Target, an acyl-CoA thioesterase from Alphaproteobacteria: MDTRPNGGHDDERITIMPASHTRVAFRFFHLFRVRYSEIDGQQVVYNAHYLTYFDTAIFEYYRAIGYDQFRESRELQEDWHVVRALVEYKAPMAYDLEFEVGVRVARMGNSSITYALAIFPKGSDILLATGEVVQVYTDQKTHKAIPMPERVRALYLAYEPPRPA

Starting design, a 76-residue minibinder: GWYVVERLRRDADGNLVSAEVFVLDSSVVSAEVLEELRRVAAKPDEELTPAQKDFLDALRNGPDPDELEAAARRAQ

Backbone model:
Amino acid sequence: MDTRPNGGHDDERITIMPASHTRVAFRFFHLFRVRYSEIDGQQVVYNAHYLTYFDTAIFEYYRAIGYDQFRESRELQEDWHVVRALVEYKAPMAYDLEFEVGVRVARMGNSSITYALAIFPKGSDILLATGEVVQVYTDQKTHKAIPMPERVRALYLAYEPPRPA
Amino acid sequence: GWYVVERLRRDADGNLVSAEVFVLDSSVVSAEVLEELRRVAAKPDEELTPAQKDFLDALRNGPDPDELEAAARRAQ
Repeated sequence: MDTRPNGGHDDERITIMPASHTRVAFRFFHLFRVRYSEIDGQQVVYNAHYLTYFDTAIFEYYRAIGYDQFRESRELQEDWHVVRALVEYKAPMAYDLEFEVGVRVARMGNSSITYALAIFPKGSDILLATGEVVQVYTDQKTHKAIPMPERVRALYLAYEPPRPA
Repeated sequence: GWYVVERLRRDADGNLVSAEVFVLDSSVVSAEVLEELRRVAAKPDEELTPAQKDFLDALRNGPDPDELEAAARRAQ
């Protein structure tokens, strides 16, 4: 009889909050302003820049939860790698718009974090875009997924406590 | 090396409504998985077989190389 350990990757995943993209679903926001270099010939933000906005906002999210990601990754020779990103475009963004990117953790596994993101004009609940970014914690030498450090997991959980349904 | 694939969806007027990007490390996943991802990424949703939809779902849920390999084989 085959007695392999019961060990799928990310078996200890925690769903922190089901997908919701209303403004009230987010605790953290990073403010941006659309720059001239970001607009296309139709005078709206070119689609590729949305992923850069998400990446920037996630890095600022690290700061907000007290995670010195850059220093710790260098010290441990471990890093987060994006394996999937999704953008859904709801409305165009014009030059000089001030907008906020909300960031929250939707799911957390042993080695992975799924971020949910949403874009709103500053001071408005109108949804301009949504996103999902999946990052996997990896050993830089082997490129294999490994569990994130327990201290790091604790930072996420302290910031993103379970919320009522 | 890194293997990057985009899946784009447009509405009837041609406007981009979503972009989905997958990033895989070719040193960790097999060539068969990478080839199947390229094939599936080039197809609109209505042309995907159930096995190909399952392969995309496996990618979306996190890259277990063994699971991805099995799903890629079923999609062929």

The site centred on a target strand running from H81 to Y89. The binder's second strand lay alongside it, with binder V17, A19, V21 and V23 forming backbone hydrogen bonds to target Y89, V87, A85 and V83, respectively. Binder E20, F22 and R60 gathered around target R84.

All structures and outcomes below were computed, not measured, and real binding may differ. Substitutions refer to the binder, and each trial was compared with the best design up to that point, called the parent.

## Trial 1: A19V/F22Q/D64Y

In the parent, A19 paired with target V87, F22 rested against target R84, and D64 had no stable partner. The combination was a large predicted loss for binding. V19 reached target Y89 and Y64 hydrogen-bonded to target D10, but the binder shifted and V23 lost its packing against target V83. The shift may have outweighed the new contacts, though no single substitution could be blamed.

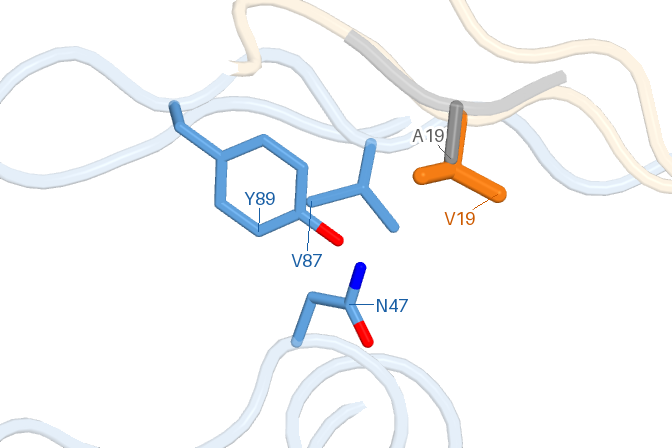
A19V beside target N47, V87 and Y89, with the old side chain in gray, the new one in orange and target residues in blue. The close-ups each come from a single predicted structure, whose polar contacts are dashed; the text counts only contacts that most of the models share.

## Trial 2: V17T/F22L/E67D

V17 paired with target Y89, F22 lay against target R84, and E67 grazed target H9. Together, the substitutions tended to leave predicted binding alone. All of these contacts persisted, and binder N61 gained a backbone hydrogen bond to target R13. The replacements were probably similar enough to fill the same roles.

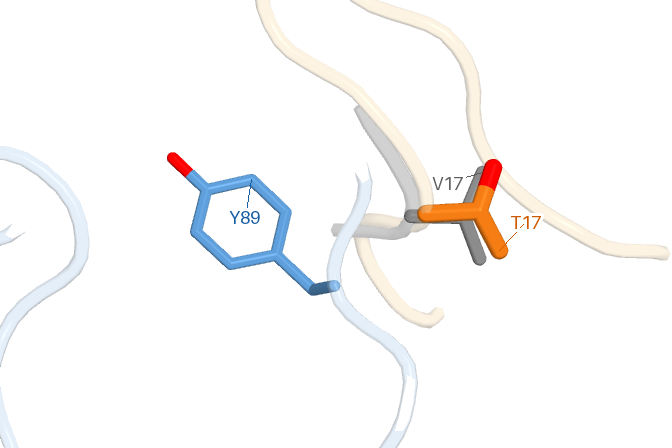
V17T beside target Y89.

## Trial 3: V23Y/G62N/E67Y

V23 paired with and packed against target V83, G62 had no regular partner, and E67 brushed target H9. Predicted affinity after the change stood above that of the parent, and the variant was carried forward. Y23 kept the backbone bond and spread across target V82 and V83, while N62 skimmed target H9 and R13 and Y67 made no lasting contact. The broader aromatic surface at position 23 was a plausible cause, but it was not tested alone.

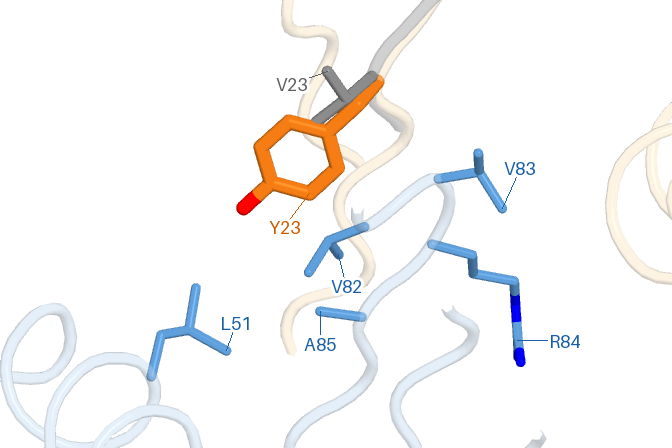
V23Y with target L51, V82, V83, R84 and A85.

## Trial 4: E20R/R60Q/D64S

E20 formed a salt bridge with target R84 and touched target L86. R60 also lay against target R84, and D64 grazed target G7. The substitutions yielded a binder expected to grip the target far less firmly than the parent. It could not be placed reliably, so its contacts were unknown. Reversing the charge at position 20 may have turned attraction to target R84 into repulsion.

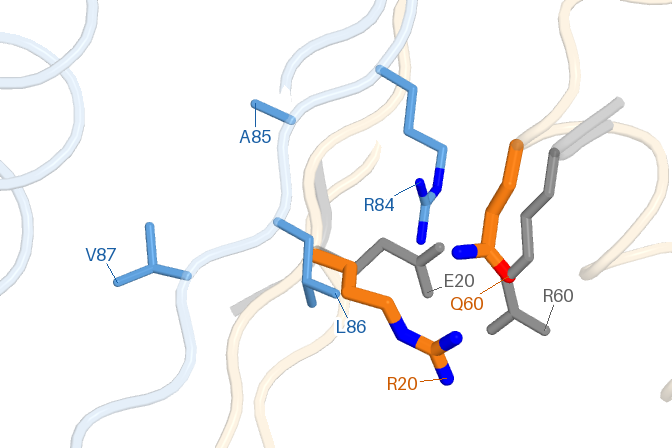
E20R and R60Q, overlaid on the parent's pose, with target R84, A85, L86 and V87.

## Trial 5: V21L/V28T/R60N

V21 paired with target A85, V28 lightly touched target H143, and R60 sat against the like-charged target R84. Owing to these substitutions, the modelled complex weakened. Yet L21 reached target L51, T28 packed against target H143, N60 hydrogen-bonded to target R84, and binder Y67 met target H9. These apparently favorable contacts did not explain the loss.

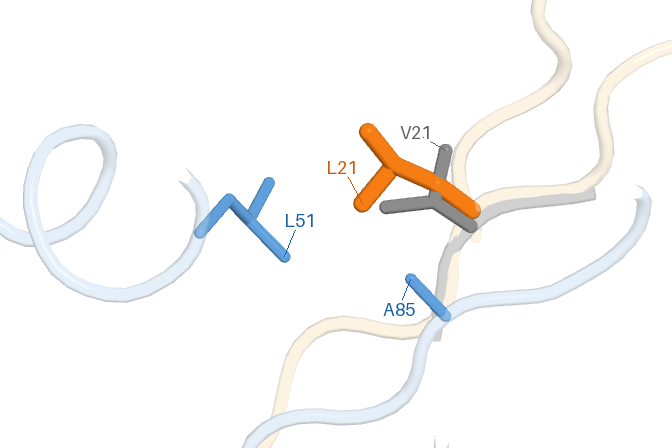
V21L with target L51 and A85.

## Trial 6: F22H/V28L/D64S

F22 leaned on target R84, while V28 and D64 made glancing contact with target H143 and G7, respectively. The change was a loss for predicted binding. H22 still lay against target R84, L28 grazed target K144, and S64 had no stable partner. The smaller, more polar histidine ring may have suited the arginine less well, although its effect was not isolated.

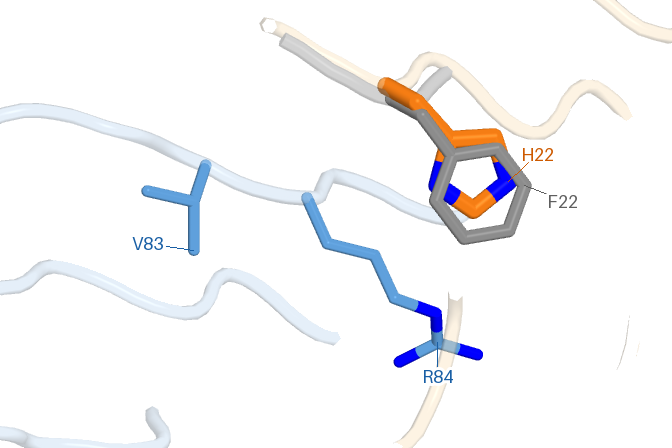
F22H beside target V83 and R84.

## Trial 7: E20W

This single substitution replaced the glutamate that bridged to target R84 and rested on target L86. It worsened computed binding greatly, and no dependable binding mode emerged. Tryptophan offers ample nonpolar surface but no negative charge, so the missing salt bridge, perhaps with added crowding, was the likely cause.

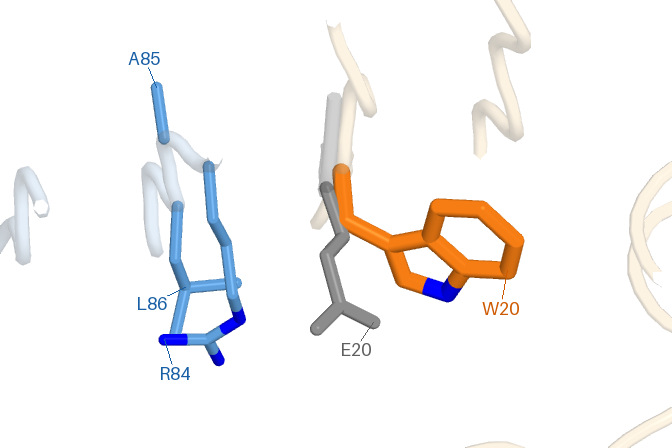
E20W, overlaid on the parent's pose, with target R84, A85 and L86.

## Trial 8: D11S/V21E/N62E

Binder D11 had no consistent contact, V21 paired with target A85, and N62 skimmed target H9 and R13. Predicted affinity afterwards stood far below that of the parent. The binder shifted, although E21 kept its backbone bond. S11 grazed target R4, E62 had no stable partner, and binder P63 met target V83. Placing a carboxylate near the nonpolar target L51 may have contributed, since shielding a charge from water is costly.

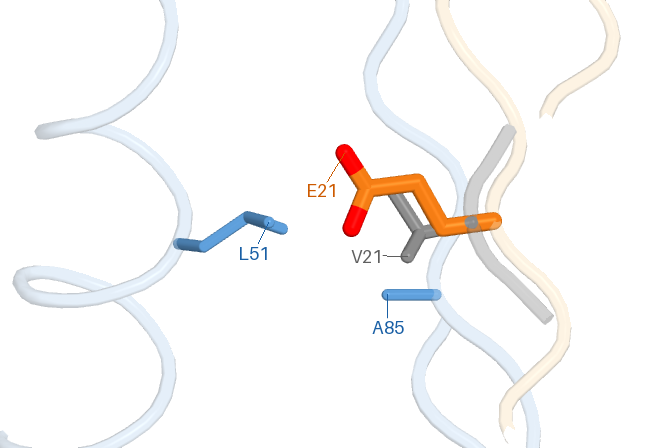
V21E with target L51 and A85.

## Trial 9: V21N

Only V21, the backbone partner of target A85, was changed. The resulting binder was predicted to hold the target less firmly than the parent. N21 retained the backbone bond and binder Y23 gained contact with target R84, which pointed to the side chain at position 21 as the cause. Valine is compact, nonpolar and β-branched, a strand-favoring combination that asparagine, glutamate and leucine all lack.

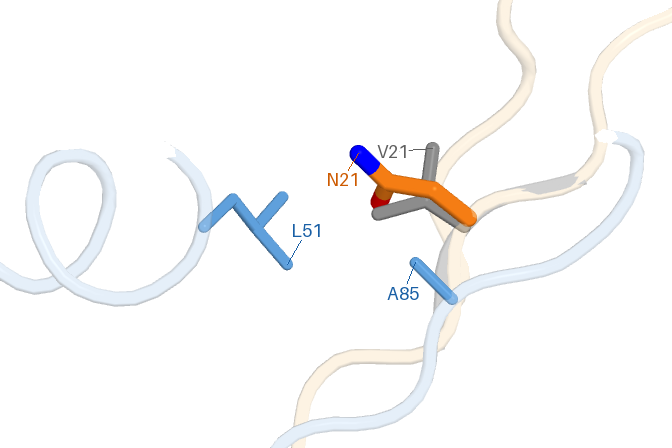
V21N with target L51 and A85.

## Trial 10: A19G/E20I/F22A

A19 paired with target V87 and touched target Y89, while E20 and F22 both engaged target R84. With these substitutions, the predicted complex weakened sharply, and the binder's placement became uncertain. Loss of the charge, removal of the aromatic ring and a flexible glycine within the strand could each have contributed.

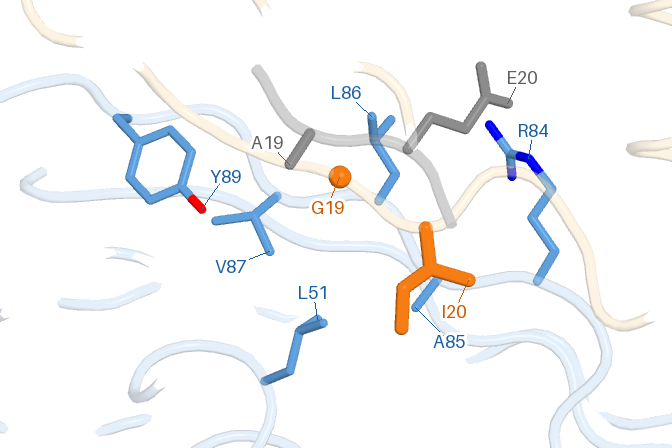
E20I and A19G, overlaid on the parent's pose, with target L51, R84, A85, L86, V87 and Y89.

## Trial 11: L16E/E20A/N61K

L16 nestled against target N47 and Y89, E20 bridged to target R84, and N61 made a backbone hydrogen bond to target R13. The set was a large loss for computed binding. No trustworthy arrangement was obtained. The result matched the earlier removals of E20, though the other substitutions may have added to it.

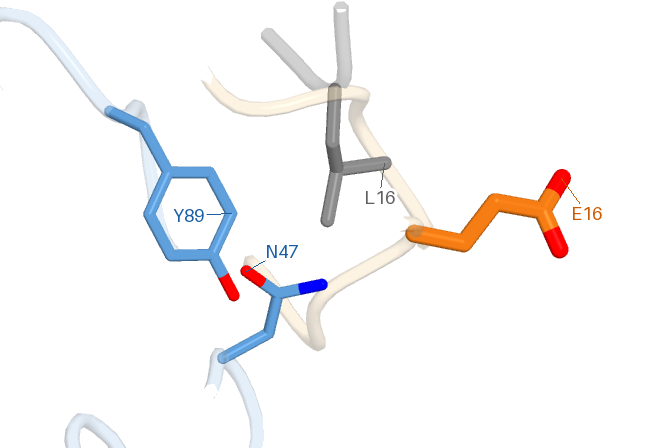
L16E, overlaid on the parent's pose, with target N47 and Y89.

## Trial 12: L16I/D25E/Y67R

L16 contacted target N47 and Y89, D25 just reached target H143, and Y67 had no regular partner. These substitutions tended to leave modelled binding unchanged, and the parent was retained. I16 packed only against target Y89, E25 settled against target H143, and R67 formed a salt bridge with target D11. The gains and losses may have been small or may have cancelled.

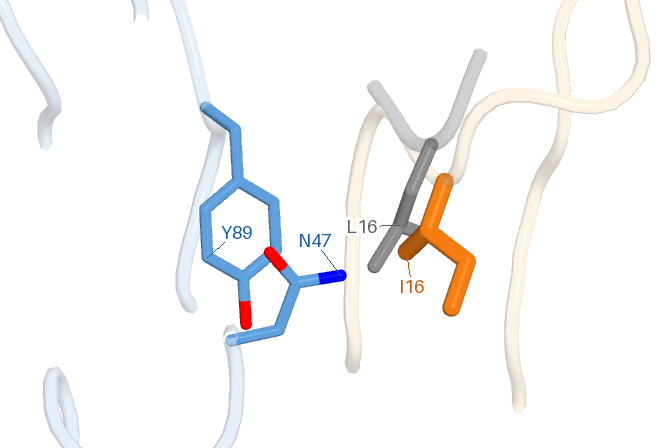
L16I beside target N47 and Y89.

## Trial 13: E20Y

Tyrosine replaced the glutamate that engaged target R84 and L86. Expected affinity stood far below that of the parent. Y20 still touched target L86 and binder R60 gained a backbone hydrogen bond to target R84, but the salt bridge was gone. Packing at this position apparently could not stand in for the charge.

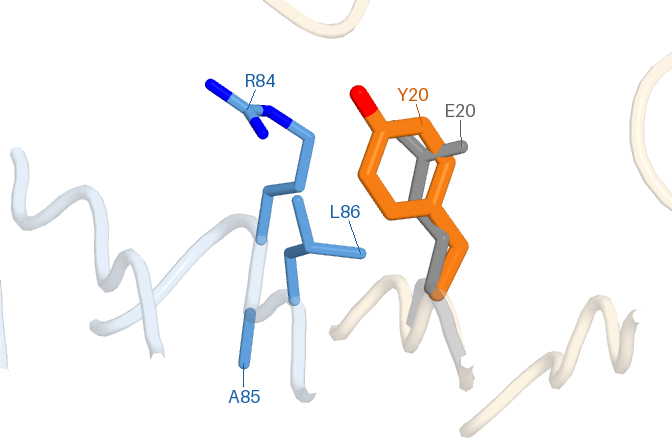
E20Y with target R84, A85 and L86.

## Trial 14: P63R

P63 lay in a binder loop without lasting target contact. P63R yielded a binder predicted to grip the target more firmly, and it became the parent. R63 formed a salt bridge with target D11, and binder P65 packed against target H9. The new charge pair, perhaps helped by a freer backbone, seemed to outweigh the approach of binder D64 to the like-charged target D11.

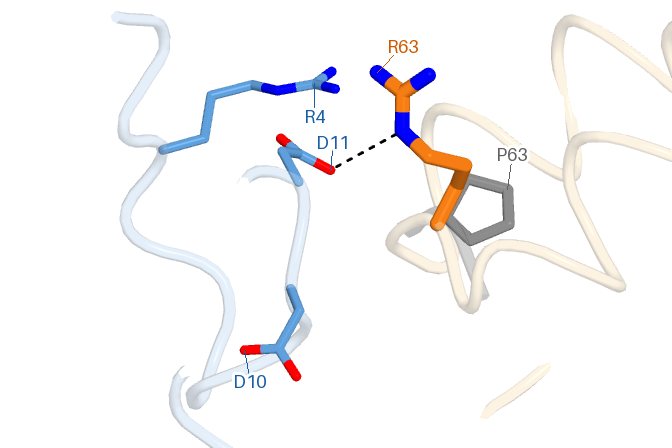
P63R with target R4, D10 and D11.

## Trial 15: V17L

V17 was hydrogen-bonded through its backbone to target Y89. After V17L, the modelled complex stayed about as strong as before, and the substitution was not kept. L17 made the same bond, and binder D64 no longer sat close to target D11. As with threonine earlier, the tolerance probably reflected a contact made by the main chain.

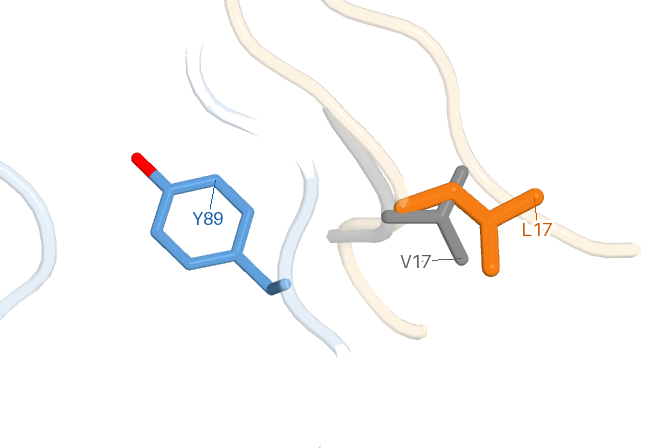
V17L beside target Y89.

## Trial 16: E6P/A19T/N62L

E6 had no stable partner, A19 paired with target V87 and touched target Y89, and N62 brushed target H9, D10, V83, S112 and V136. The combination was a predicted gain for binding and was carried forward. T19 added a hydrogen bond to target Y89, L62 packed against target R13 and V134, and binder Y23 reached target R84, while P6 remained uninvolved. Binder N61 lost a hydrogen bond to target R13, P65 left target H9, and D64 drew away from target D11. The threonine hydroxyl and the nonpolar leucine were both plausible contributors, but neither was isolated.

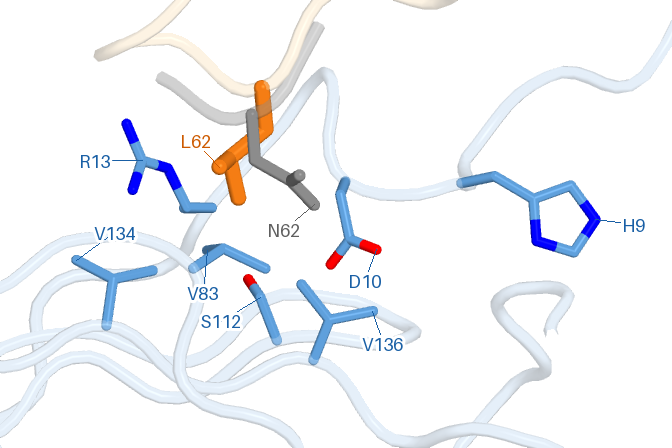
N62L with target H9, D10, R13, V83, S112, V134 and V136.

## Trial 17: R60E

R60 made a backbone hydrogen bond to target R13 and lay against target R84 despite their shared charge. Owing to R60E, the predicted complex weakened. E60 formed salt bridges with target R13, R84 and R107, but also approached the acidic target E132. Binder Y23 lost its packing against target R84, as did L62 against target R13 and V134. The lost packing and new repulsion may have cost more than the salt bridges returned.

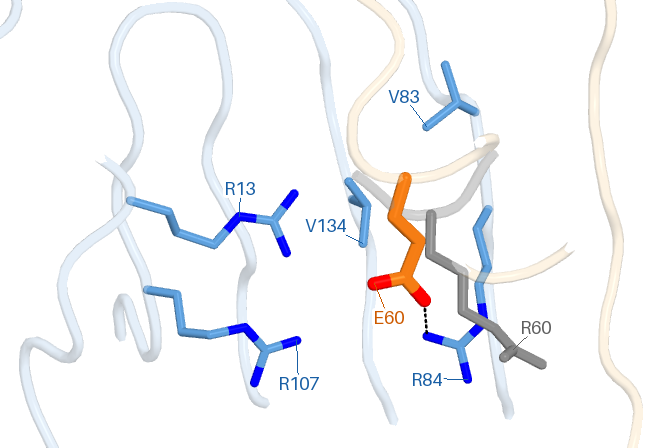
R60E, with the parent overlaid on the variant's pose, among target R13, V83, R84, R107 and V134.

## Final design and target preferences

The best design came from trial 16: GWYVVPRLRRDADGNLVSTEVFYLDSSVVSAEVLEELRRVAAKPDEELTPAQKDFLDALRNLRDPDYLEAAARRAQ

It carried E6P/A19T/V23Y/G62L/P63R/E67Y and was predicted to bind far better than the starting design, with a confidently modelled interface.

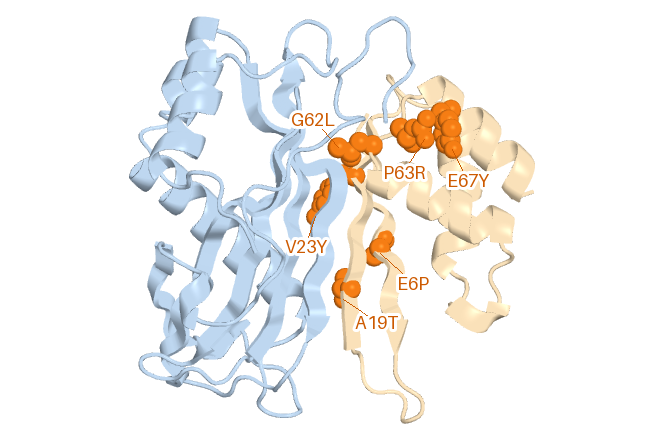
The final complex, with the target in pale blue, the binder in pale orange and side chains that differ from the start as orange spheres.

The predictions favored a binder strand paired with target V83 to Y89 through positions 17, 19, 21 and 23. The clearest preference was for glutamate at binder position 20, facing target R84, since every variant lacking it fared far worse. Valine was favored at position 21, whereas position 17 tolerated threonine or leucine. Designs that held their ground had a nonpolar residue at position 16 against target Y89, and phenylalanine or leucine at position 22 against target R84.

Binder T19, Y23 and L62 added hydrogen bonding or packing, though each arrived with other substitutions. Arginine at position 63 helped on its own, but its salt bridge to target D11 was not evident in the final model, where binder D64 paired with target R4. The predictions argued against removing the charge at position 20, placing polar residues at position 21, and trading binder R60 for a glutamate that gained salt bridges at the expense of nearby packing.